# Supplementary Note: Mutations in a nanobody directed at a *Streptomyces* N-acetyltransferase

The target is an N-acetyltransferase from *Streptomyces*. None of the nanobodies described here has been made or tested; their structures and the effects of their mutations on binding are computed predictions.

Target sequence: MSSEEQVPVTEQLIDNIDQGRFELCRDDDLVGWLYYTHLKPNRYALRHTEVEMSHRHEGVGGALVRRVFDEIRARGGTITAICPFVVDYLSRTTAHADLVDARHPGYSDRAAAESARVAAGG

Starting nanobody, numbered sequentially from its first residue: QVQLQESGGGLVQPGGSLRLSCAASGSTISFAFVGWYRQAPGKQREPVAISDPFGNTDYAEPVKGRFTISRDNAQNKVYLQMNSLKPEDTAVYYCWLERGFSPGESWGQGTQVTVSS

Folding the sequences together gives this model.
Amino acid sequence: MSSEEQVPVTEQLIDNIDQGRFELCRDDDLVGWLYYTHLKPNRYALRHTEVEMSHRHEGVGGALVRRVFDEIRARGGTITAICPFVVDYLSRTTAHADLVDARHPGYSDRAAAESARVAAGG
Amino acid sequence: QVQLQESGGGLVQPGGSLRLSCAASGSTISFAFVGWYRQAPGKQREPVAISDPFGNTDYAEPVKGRFTISRDNAQNKVYLQMNSLKPEDTAVYYCWLERGFSPGESWGQGTQVTVSS
Repeated sequence: MSSEEQVPVTEQLIDNIDQGRFELCRDDDLVGWLYYTHLKPNRYALRHTEVEMSHRHEGVGGALVRRVFDEIRARGGTITAICPFVVDYLSRTTAHADLVDARHPGYSDRAAAESARVAAGG
Repeated sequence: QVQLQESGGGLVQPGGSLRLSCAASGSTISFAFVGWYRQAPGKQREPVAISDPFGNTDYAEPVKGRFTISRDNAQNKVYLQMNSLKPEDTAVYYCWLERGFSPGESWGQGTQVTVSS
């Protein structure tokens, strides 16, 4: 009998500086990534979130954003929220309000972010 | 596939001014981050000035109060007004663009700015 017993997932966040993205890996699989731009050394514009297709519906998007927020906080940084997924995540809680850059917050709601994304893709 | 072309570099005396221009083609800059970086001999390329899609600007400390970035979204151009130039501003200046919602950054080929008496 083969059993898919639950094995603890090893989850790592990797900062891929060359590609300008944080990468979430689970058991050595790259499952999601989040592109950023440094506006200053410690100010991160979070631009675009992707989840590997075979890992959709596994909570990857939320885990990725939480890990990225934790890492940026550990670096003493702030974020500018551009990606509609990140904007939506922030809208669901006040727990990360201190992480959003006071002078450069980005979009304040998902609809505005999504409208801008569509217009930019033209 | 965004292409960036700088102009306006040159040799200038200390205390002088230059205005750099960057023409973008292949995509609108309206939703992009745009800016200027510079690289002095033997140093890493460093940010000088950045303009975000929301109209905010940011400057490296050594240039605050002397340099002004601006953008013209309608003409797809980015500018850097450089005043009160110092020898330490001598570098190759690069126009830079990062797409706002998707991967992709573009760099110009650079324009030399030399501040010397």

## 1. Phenylalanine 31 to leucine, with isoleucine 50 to tyrosine

The predicted outcome of phenylalanine 31 to leucine with isoleucine 50 to tyrosine for engagement of the target is a large loss against the starting design. Phe31, in CDR1, lays its ring on target residues Ala116, Ala119 and Ala120. Ile50, in CDR2, makes only slight contact with target Leu39. The mutant has no reliable modelled placement, so its new contacts cannot be read. Leucine lacks the flat aromatic face that covers the alanines, which may matter, but the two mutations cannot be separated. Neither is kept.

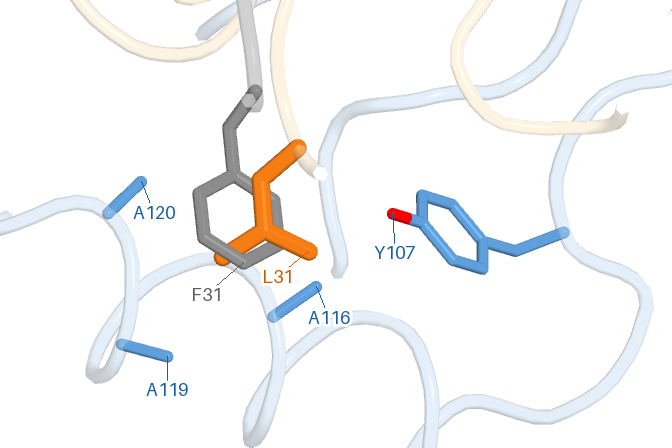
Phenylalanine 31 to leucine near target residues Tyr107, Ala116, Ala119 and Ala120, with the old side chain in gray, the new one in orange and the target in blue. These views use one predicted model apiece and draw its polar contacts as dashes; only those that persist from model to model count as bonds in the text.

## 2. Asparagine 56 to tyrosine

The predicted affinity flag for asparagine 56 to tyrosine reads up, a plain gain over the starting design. Asn56, in CDR2, packs only on target His104. Tyr56 keeps that contact, adds packing on Leu39 and Arg43, and hydrogen-bonds through its side chain to the backbone of Lys40. Elsewhere, binder Phe54 gains contact with Thr80 and Glu98 a hydrogen bond to Thr37, while Asp58 loses its salt bridge with Lys40. The larger aromatic side chain probably helps by covering more of the target. Tyrosine 56 is carried forward into the best design so far.

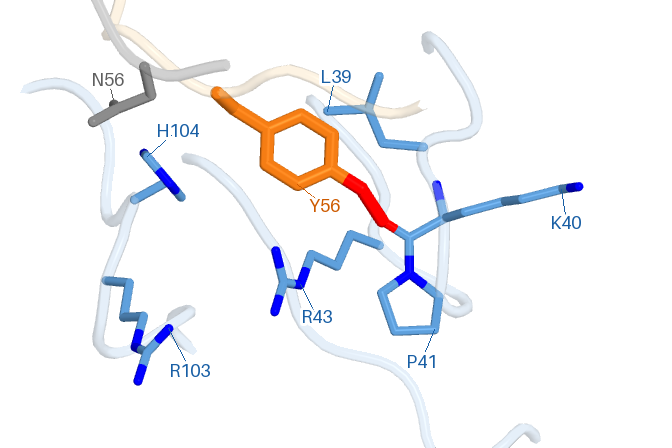
Asparagine 56 to tyrosine, shown with target residues Leu39, Lys40, Arg43 and His104.

## 3. Phenylalanine 31 to asparagine

In silico, phenylalanine 31 to asparagine should lower affinity for the target by a large margin relative to the best design so far. The CDR1 ring of Phe31 rests on target Ala116, Ala119 and Ala120. With asparagine the model finds no dependable position for the mutant on the target. A small polar amide is likely a poor substitute for an aromatic ring against three alanines. The mutation is dropped.

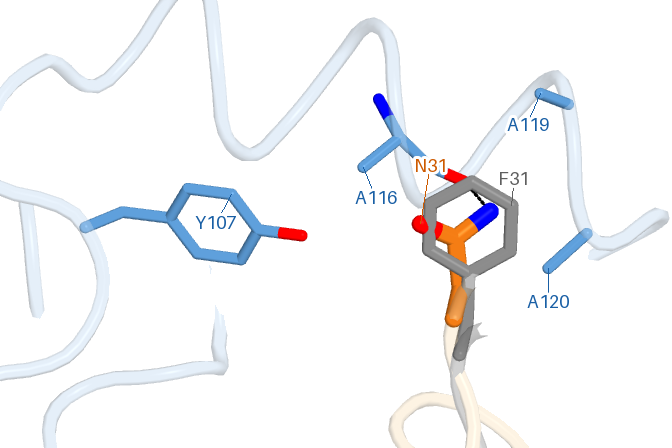
Phenylalanine 31 to asparagine beside target residues Ala116, Ala119 and Ala120.

## 4. Phenylalanine 33 to asparagine, with aspartate 52 to glutamate

The predicted outcome of phenylalanine 33 to asparagine with aspartate 52 to glutamate for engagement of the target is a large loss. Phe33, in CDR1, packs on target Thr37, Leu39, Ala45, Arg47 and Ile82; Asp52, in CDR2, has only a slight contact with Leu39. The mutant's placement is too uncertain to show what replaces these contacts. Asparagine gives up the hydrophobic ring, a plausible cause, whereas glutamate preserves the charge and adds length. Their effects remain entangled, and the best design so far stands.

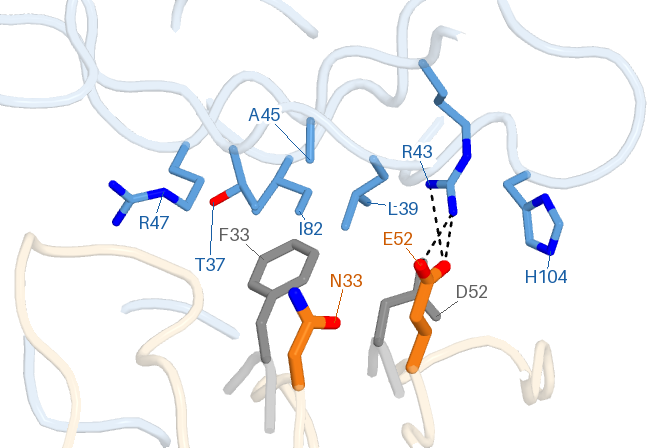
Phenylalanine 33 to asparagine and aspartate 52 to glutamate, with target residues Thr37, Leu39, Arg43, Arg47 and Ile82.

## 5. Phenylalanine 31 to tyrosine

The predicted affinity flag for phenylalanine 31 to tyrosine reads flat: the mutant is about level with the best design so far. Tyr31 packs on the same target residues as Phe31 did, namely Ala116, Ala119 and Ala120. Tyrosine retains the aromatic ring, which probably explains the similar result, and its added hydroxyl makes no recorded contact of its own. Phenylalanine 31 stays in the best design so far.

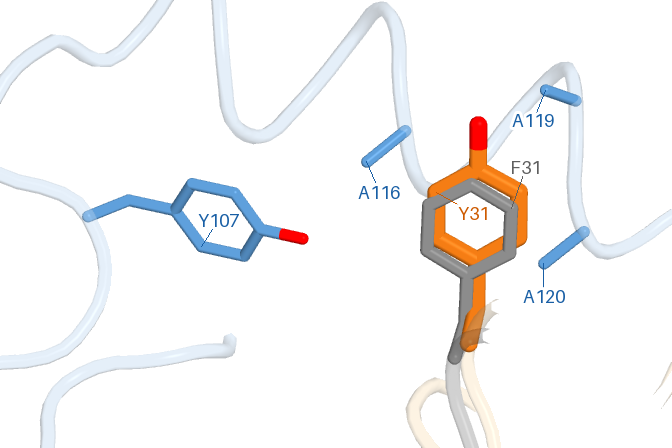
Phenylalanine 31 to tyrosine over target residues Ala116, Ala119 and Ala120.

## 6. Phenylalanine 33 to isoleucine

In silico, phenylalanine 33 to isoleucine should lower affinity for the target, a plain loss against the best design so far. Ile33 still packs on target Thr37 and Leu39 but no longer on Ala45, Arg47 or Ile82. Nearby, the side-chain hydrogen bond of binder Tyr56 moves from the backbone of Lys40 to that of Leu39, Asp52 gains packing on Leu39, and Asp58 loses its packing on Lys40. Isoleucine is hydrophobic but smaller than phenylalanine, and probably fills the site less completely. The mutation is not kept.

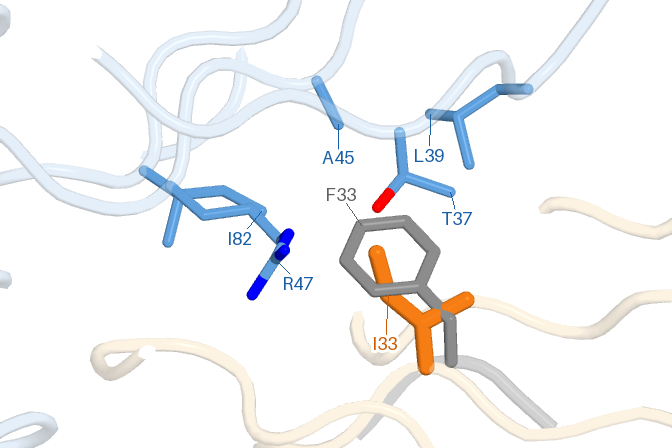
Phenylalanine 33 to isoleucine, shown with target residues Thr37, Leu39, Ala45, Arg47 and Ile82.

## 7. Phenylalanine 33 to tyrosine, with phenylalanine 101 to leucine

The predicted outcome of phenylalanine 33 to tyrosine with phenylalanine 101 to leucine for engagement of the target is a large loss. Phe33 has the contacts described above. Phe101, in CDR3, packs on target Ile82, Pro84, Tyr107, Ala116, Arg117 and Ala120, and its backbone hydrogen-bonds to His48. No trustworthy placement emerges for the mutant. Leucine removes an aromatic ring from a widely connected position, which may contribute, but tyrosine 33 could be responsible too. Both mutations are discarded.

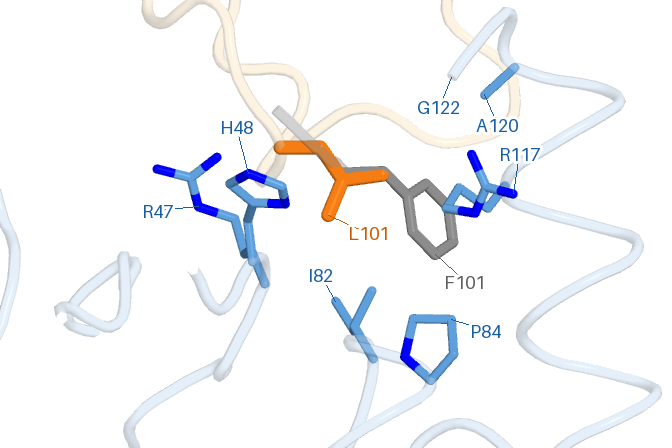
Phenylalanine 101 to leucine, laid onto the earlier design's pose, near target residues His48, Ile82, Pro84, Arg117 and Ala120.

## 8. Tryptophan 96 to tyrosine

The predicted affinity flag for tryptophan 96 to tyrosine reads flat, with the mutant about equal to the best design so far. Trp96, in CDR3, makes only a slight contact with target Thr37, and Tyr96 has no steady contact at all. Elsewhere, Asp58 regains a salt bridge with Lys40 while Phe33 loses its packing on Leu39. The original side chain had little contact to lose, which is probably why the change matters little. Tryptophan 96 remains.

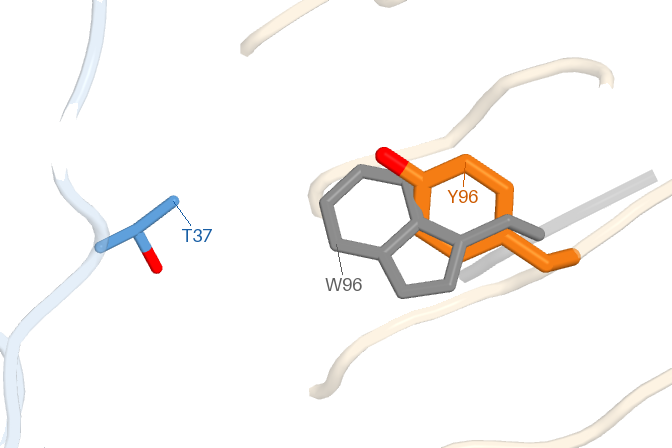
Tryptophan 96 to tyrosine beside target residue Thr37.

## 9. Tryptophan 96 to arginine, with phenylalanine 101 to tryptophan

In silico, tryptophan 96 to arginine with phenylalanine 101 to tryptophan should lower affinity for the target greatly. Trp96 contributes little contact, whereas Phe101 reaches six target residues and holds His48 through its backbone. The mutant cannot be positioned with confidence, so neither new side chain can be assigned contacts. Tryptophan is larger than phenylalanine and may fit poorly at position 101, but the added positive charge at position 96 is another possible cause. The best design so far is unchanged.

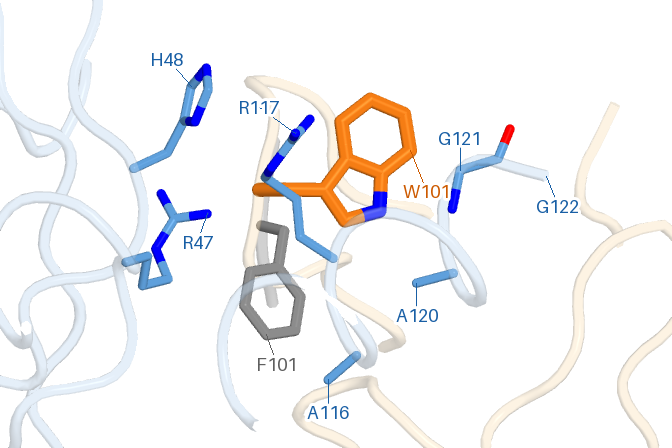
Phenylalanine 101 to tryptophan, with target residues Arg47, His48, Ala116, Arg117 and Ala120.

## 10. Phenylalanine 33 to methionine

The predicted outcome of phenylalanine 33 to methionine for engagement of the target is a large loss compared with the best design so far. Phe33 packs on target Thr37, Leu39, Ala45, Arg47 and Ile82; the methionine mutant has no clear modelled position from which to judge replacements. Methionine is hydrophobic but flexible and not aromatic, so the loss suggests that greasiness alone is insufficient here. Phenylalanine 33 is retained.

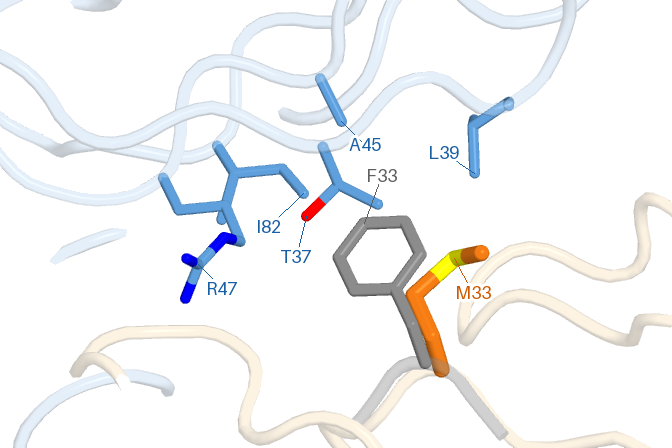
Phenylalanine 33 to methionine among target residues Thr37, Leu39, Ala45, Arg47 and Ile82.

## 11. Phenylalanine 101 to tyrosine

The predicted affinity flag for phenylalanine 101 to tyrosine reads down, and the drop from the best design so far is large. Phe101 packs on target Ile82, Pro84, Tyr107, Ala116, Arg117 and Ala120, with a backbone hydrogen bond to His48. The modelled mutant does not settle convincingly on the target. Tyrosine keeps the ring and adds a hydroxyl, so the site may tolerate extra size or polarity poorly. The mutation goes no further.

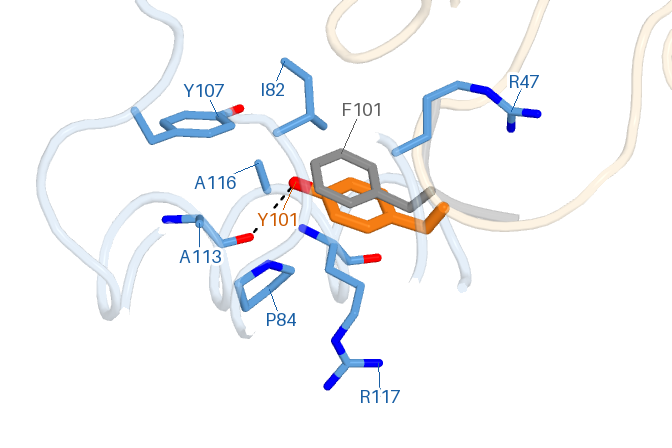
Phenylalanine 101 to tyrosine near target residues Ile82, Pro84, Tyr107, Ala116 and Arg117.

## 12. Phenylalanine 31 to leucine, with phenylalanine 33 to valine

In silico, phenylalanine 31 to leucine with phenylalanine 33 to valine should lower affinity for the target by a wide margin. In the best design so far, Phe31 covers target Ala116, Ala119 and Ala120, while Phe33 packs on Thr37, Leu39, Ala45, Arg47 and Ile82. The mutant's position is unresolved. Two aromatic rings give way to smaller aliphatic groups, which probably reduces the hydrophobic contact, though the share due to each is unknown. Both phenylalanines stay.

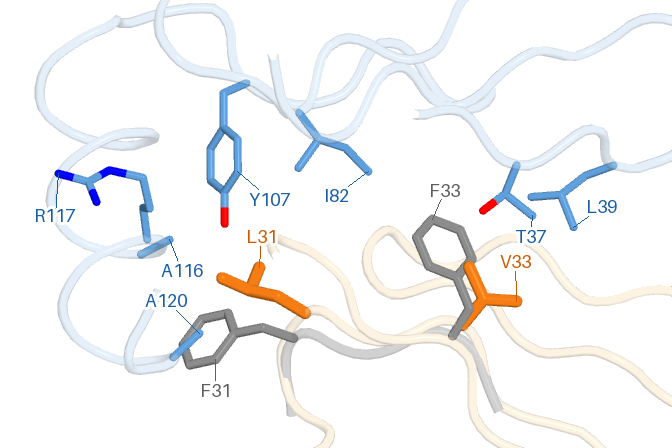
Phenylalanine 31 to leucine and phenylalanine 33 to valine, with target residues Thr37, Leu39, Ile82, Ala116 and Ala120.

## 13. Phenylalanine 54 to methionine

The predicted outcome of phenylalanine 54 to methionine for engagement of the target is a large loss. Phe54, in CDR2, packs on target Thr80, Ile82, Gly106 and Tyr107. Met54 keeps only Gly106 and Tyr107, and the side-chain hydrogen bond from binder Tyr56 to the backbone of Lys40 also disappears. Replacing the broad ring with a narrow, flexible chain probably costs hydrophobic contact. The best design so far keeps phenylalanine 54.

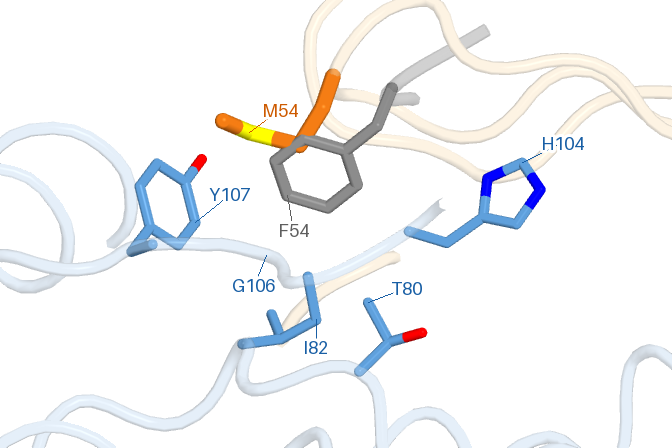
Phenylalanine 54 to methionine, shown with target residues Thr80, Ile82, Gly106 and Tyr107.

## 14. Aspartate 58 to glutamate, with glycine 100 to alanine

The predicted affinity flag for aspartate 58 to glutamate with glycine 100 to alanine reads up, a plain gain over the best design so far. Asp58, in CDR2, packs on target Lys40; Glu58 packs on Leu39 and Lys40 and forms salt bridges with Lys40 and Arg43. Residue 100, in CDR3, touches Arg47 and Ile82 only lightly before and after. Some contacts vanish: Phe54 with Thr80, and Tyr56 with Leu39 and the Lys40 backbone. Glutamate's longer acidic chain may reach the two basic residues better, but alanine's share is unknown. Both mutations are carried forward.

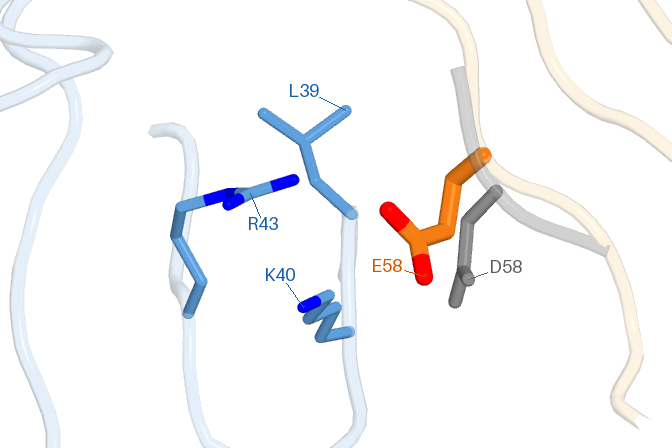
Aspartate 58 to glutamate beside target residues Leu39, Lys40 and Arg43.

## 15. Phenylalanine 101 to tryptophan

In silico, phenylalanine 101 to tryptophan should lower affinity for the target substantially relative to the best design so far. Trp101 still packs on target Ile82, Tyr107, Ala116, Arg117 and Ala120, and its side chain gains a hydrogen bond to the backbone of Ile82. It loses packing on Pro84 and the backbone hydrogen bond to His48, while binder Pro103 also loses His48. The bulkier side chain may disturb the surrounding fit, and its new hydrogen bond does not compensate. The mutation is set aside.

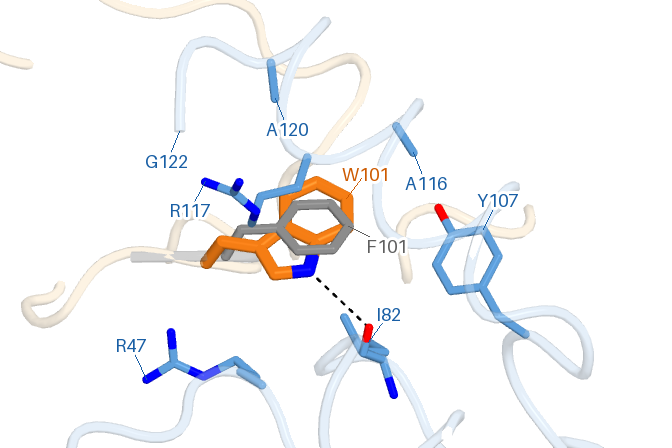
Phenylalanine 101 to tryptophan, with target residues Ile82, Tyr107, Ala116, Arg117 and Ala120.

## 16. Proline 103 to asparagine

The predicted outcome of proline 103 to asparagine for engagement of the target is a plain improvement on the best design so far. Pro103, in CDR3, packs on target Tyr35 and His48. Asn103 gives up His48 but keeps Tyr35 and adds a hydrogen bond to it. In CDR2, Asp52 gains a salt bridge with Arg43, and the side chains of Tyr56 and Glu58 hydrogen-bond to the backbone of Lys40, although Glu58 loses its salt bridges with Lys40 and Arg43. Asparagine's polar group, which proline lacks, may suit the tyrosine. Asparagine 103 is carried forward.

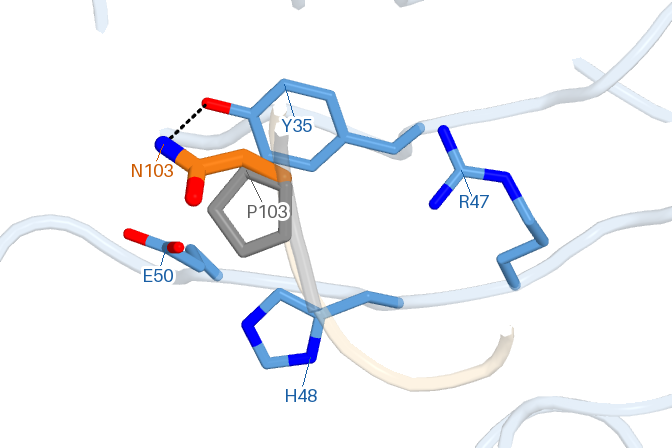
Proline 103 to asparagine near target residues Tyr35, Arg47 and His48.

## 17. Arginine 99 to glutamate, with asparagine 103 to proline

The predicted affinity flag for arginine 99 to glutamate with asparagine 103 to proline reads flat, about level with the best design so far. The backbone of CDR3 residue 99 hydrogen-bonds to target Arg47 with either side chain. Pro103 still packs on Tyr35 but loses the hydrogen bond made by Asn103. The contacts do not explain why this loss costs so little; glutamate 99 may offset it, or the bond may matter less than it appears. Neither mutation is adopted.

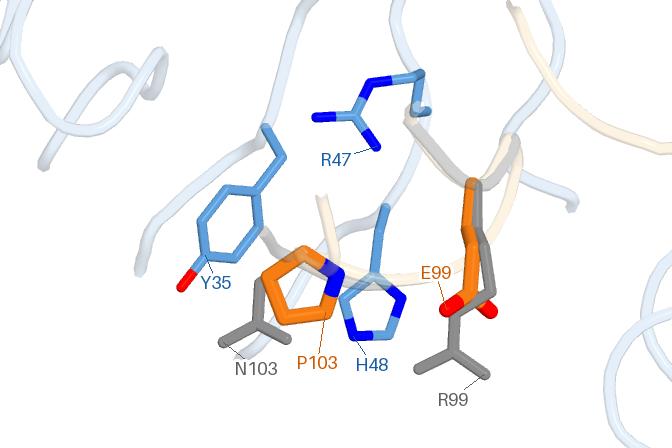
Arginine 99 to glutamate and asparagine 103 to proline, with target residues Tyr35, Arg47 and His48.

## 18. Tyrosine 56 to asparagine, with phenylalanine 101 to valine

In silico, tyrosine 56 to asparagine with phenylalanine 101 to valine should lower affinity for the target severely. Tyr56 packs on target Arg43 and His104 and hydrogen-bonds through its side chain to the Lys40 backbone; Phe101 retains its broad packing and its backbone bond to His48. The mutant has no well-defined placement. Both replacements are smaller and lack a ring, so lost contact area is a likely factor, but the pair cannot be divided. The best design so far remains in place.

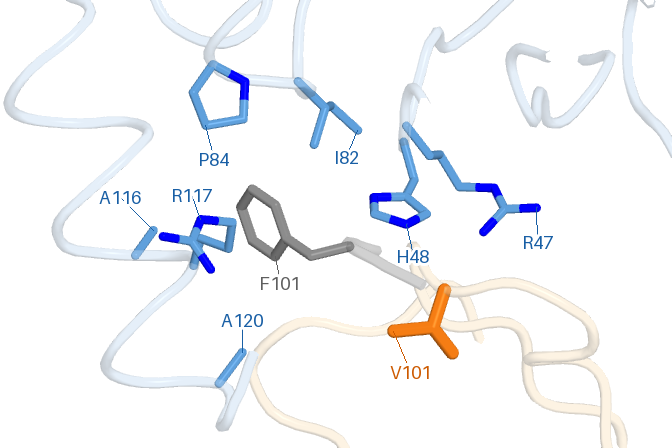
Phenylalanine 101 to valine, laid onto the earlier design's pose, near target residues His48, Ile82, Pro84, Ala116 and Arg117.

## 19. Phenylalanine 101 to arginine

The predicted outcome of phenylalanine 101 to arginine for engagement of the target is a large loss against the best design so far. Phe101 packs on target Ile82, Pro84, Tyr107, Ala116, Arg117 and Ala120. For the arginine mutant, the model offers no firm position on the target. Arginine replaces a hydrophobic ring with a positive charge at a site that already includes the target's own Arg117, a likely mismatch. The mutation is rejected.

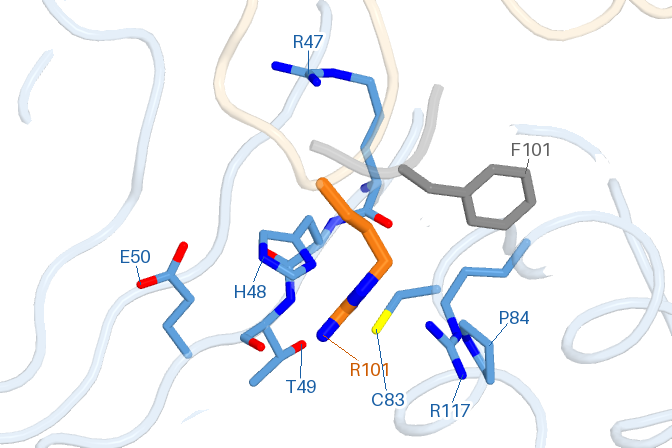
Phenylalanine 101 to arginine, laid onto the earlier design's pose, with target residues His48, Pro84 and Arg117.

## Final design

The overall best design is the mutant from section 16, which carries tyrosine 56, glutamate 58, alanine 100 and asparagine 103. It is predicted to bind far better than the starting nanobody.

Final nanobody sequence: QVQLQESGGGLVQPGGSLRLSCAASGSTISFAFVGWYRQAPGKQREPVAISDPFGYTEYAEPVKGRFTISRDNAQNKVYLQMNSLKPEDTAVYYCWLERAFSNGESWGQGTQVTVSS

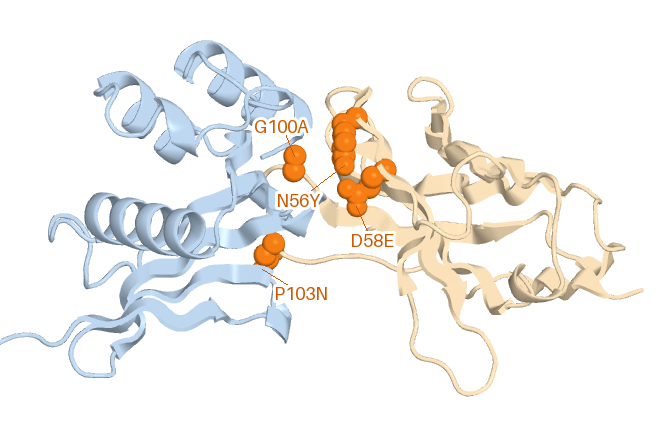
The whole final complex, with the target in pale blue, the binder in pale orange and the side chains that differ from the start as orange spheres.

## What this target wants from a binder

The predictions favor a hydrophobic, aromatic core flanked by acidic and polar contacts. Phe101 is its most widely connected residue, packing around target Ile82, Pro84, Tyr107, Ala116, Arg117 and Ala120. Tyrosine, tryptophan and arginine each bring a large predicted loss there on their own; leucine and valine fail only in pairs, so their individual effects are less certain.

Position 33 also favors phenylalanine, with isoleucine and methionine both predicted to be worse. Position 31 needs an aromatic ring over the alanines: phenylalanine and tyrosine perform alike, asparagine does poorly, and leucine was seen only alongside other mutations. At position 54, phenylalanine is preferred to methionine.

Around target Lys40, Arg43 and His104, tyrosine is favored over asparagine at position 56. An acidic side chain suits position 58, where glutamate looks promising, although its gain came together with alanine 100. Asp52 and Glu98 form salt bridges with Arg43 and Arg47 in the final model; glutamate at position 52 was not tested alone, and position 98 was never varied.

Asparagine 103 can hydrogen-bond to target Tyr35, but the level result on returning to proline alongside glutamate 99 leaves its value open. Position 96 accepts tyrosine with little change. Above all, the predictions advise against trading the core aromatic rings for small, flexible, polar or charged side chains, and against assuming that another aromatic residue can stand in for Phe101.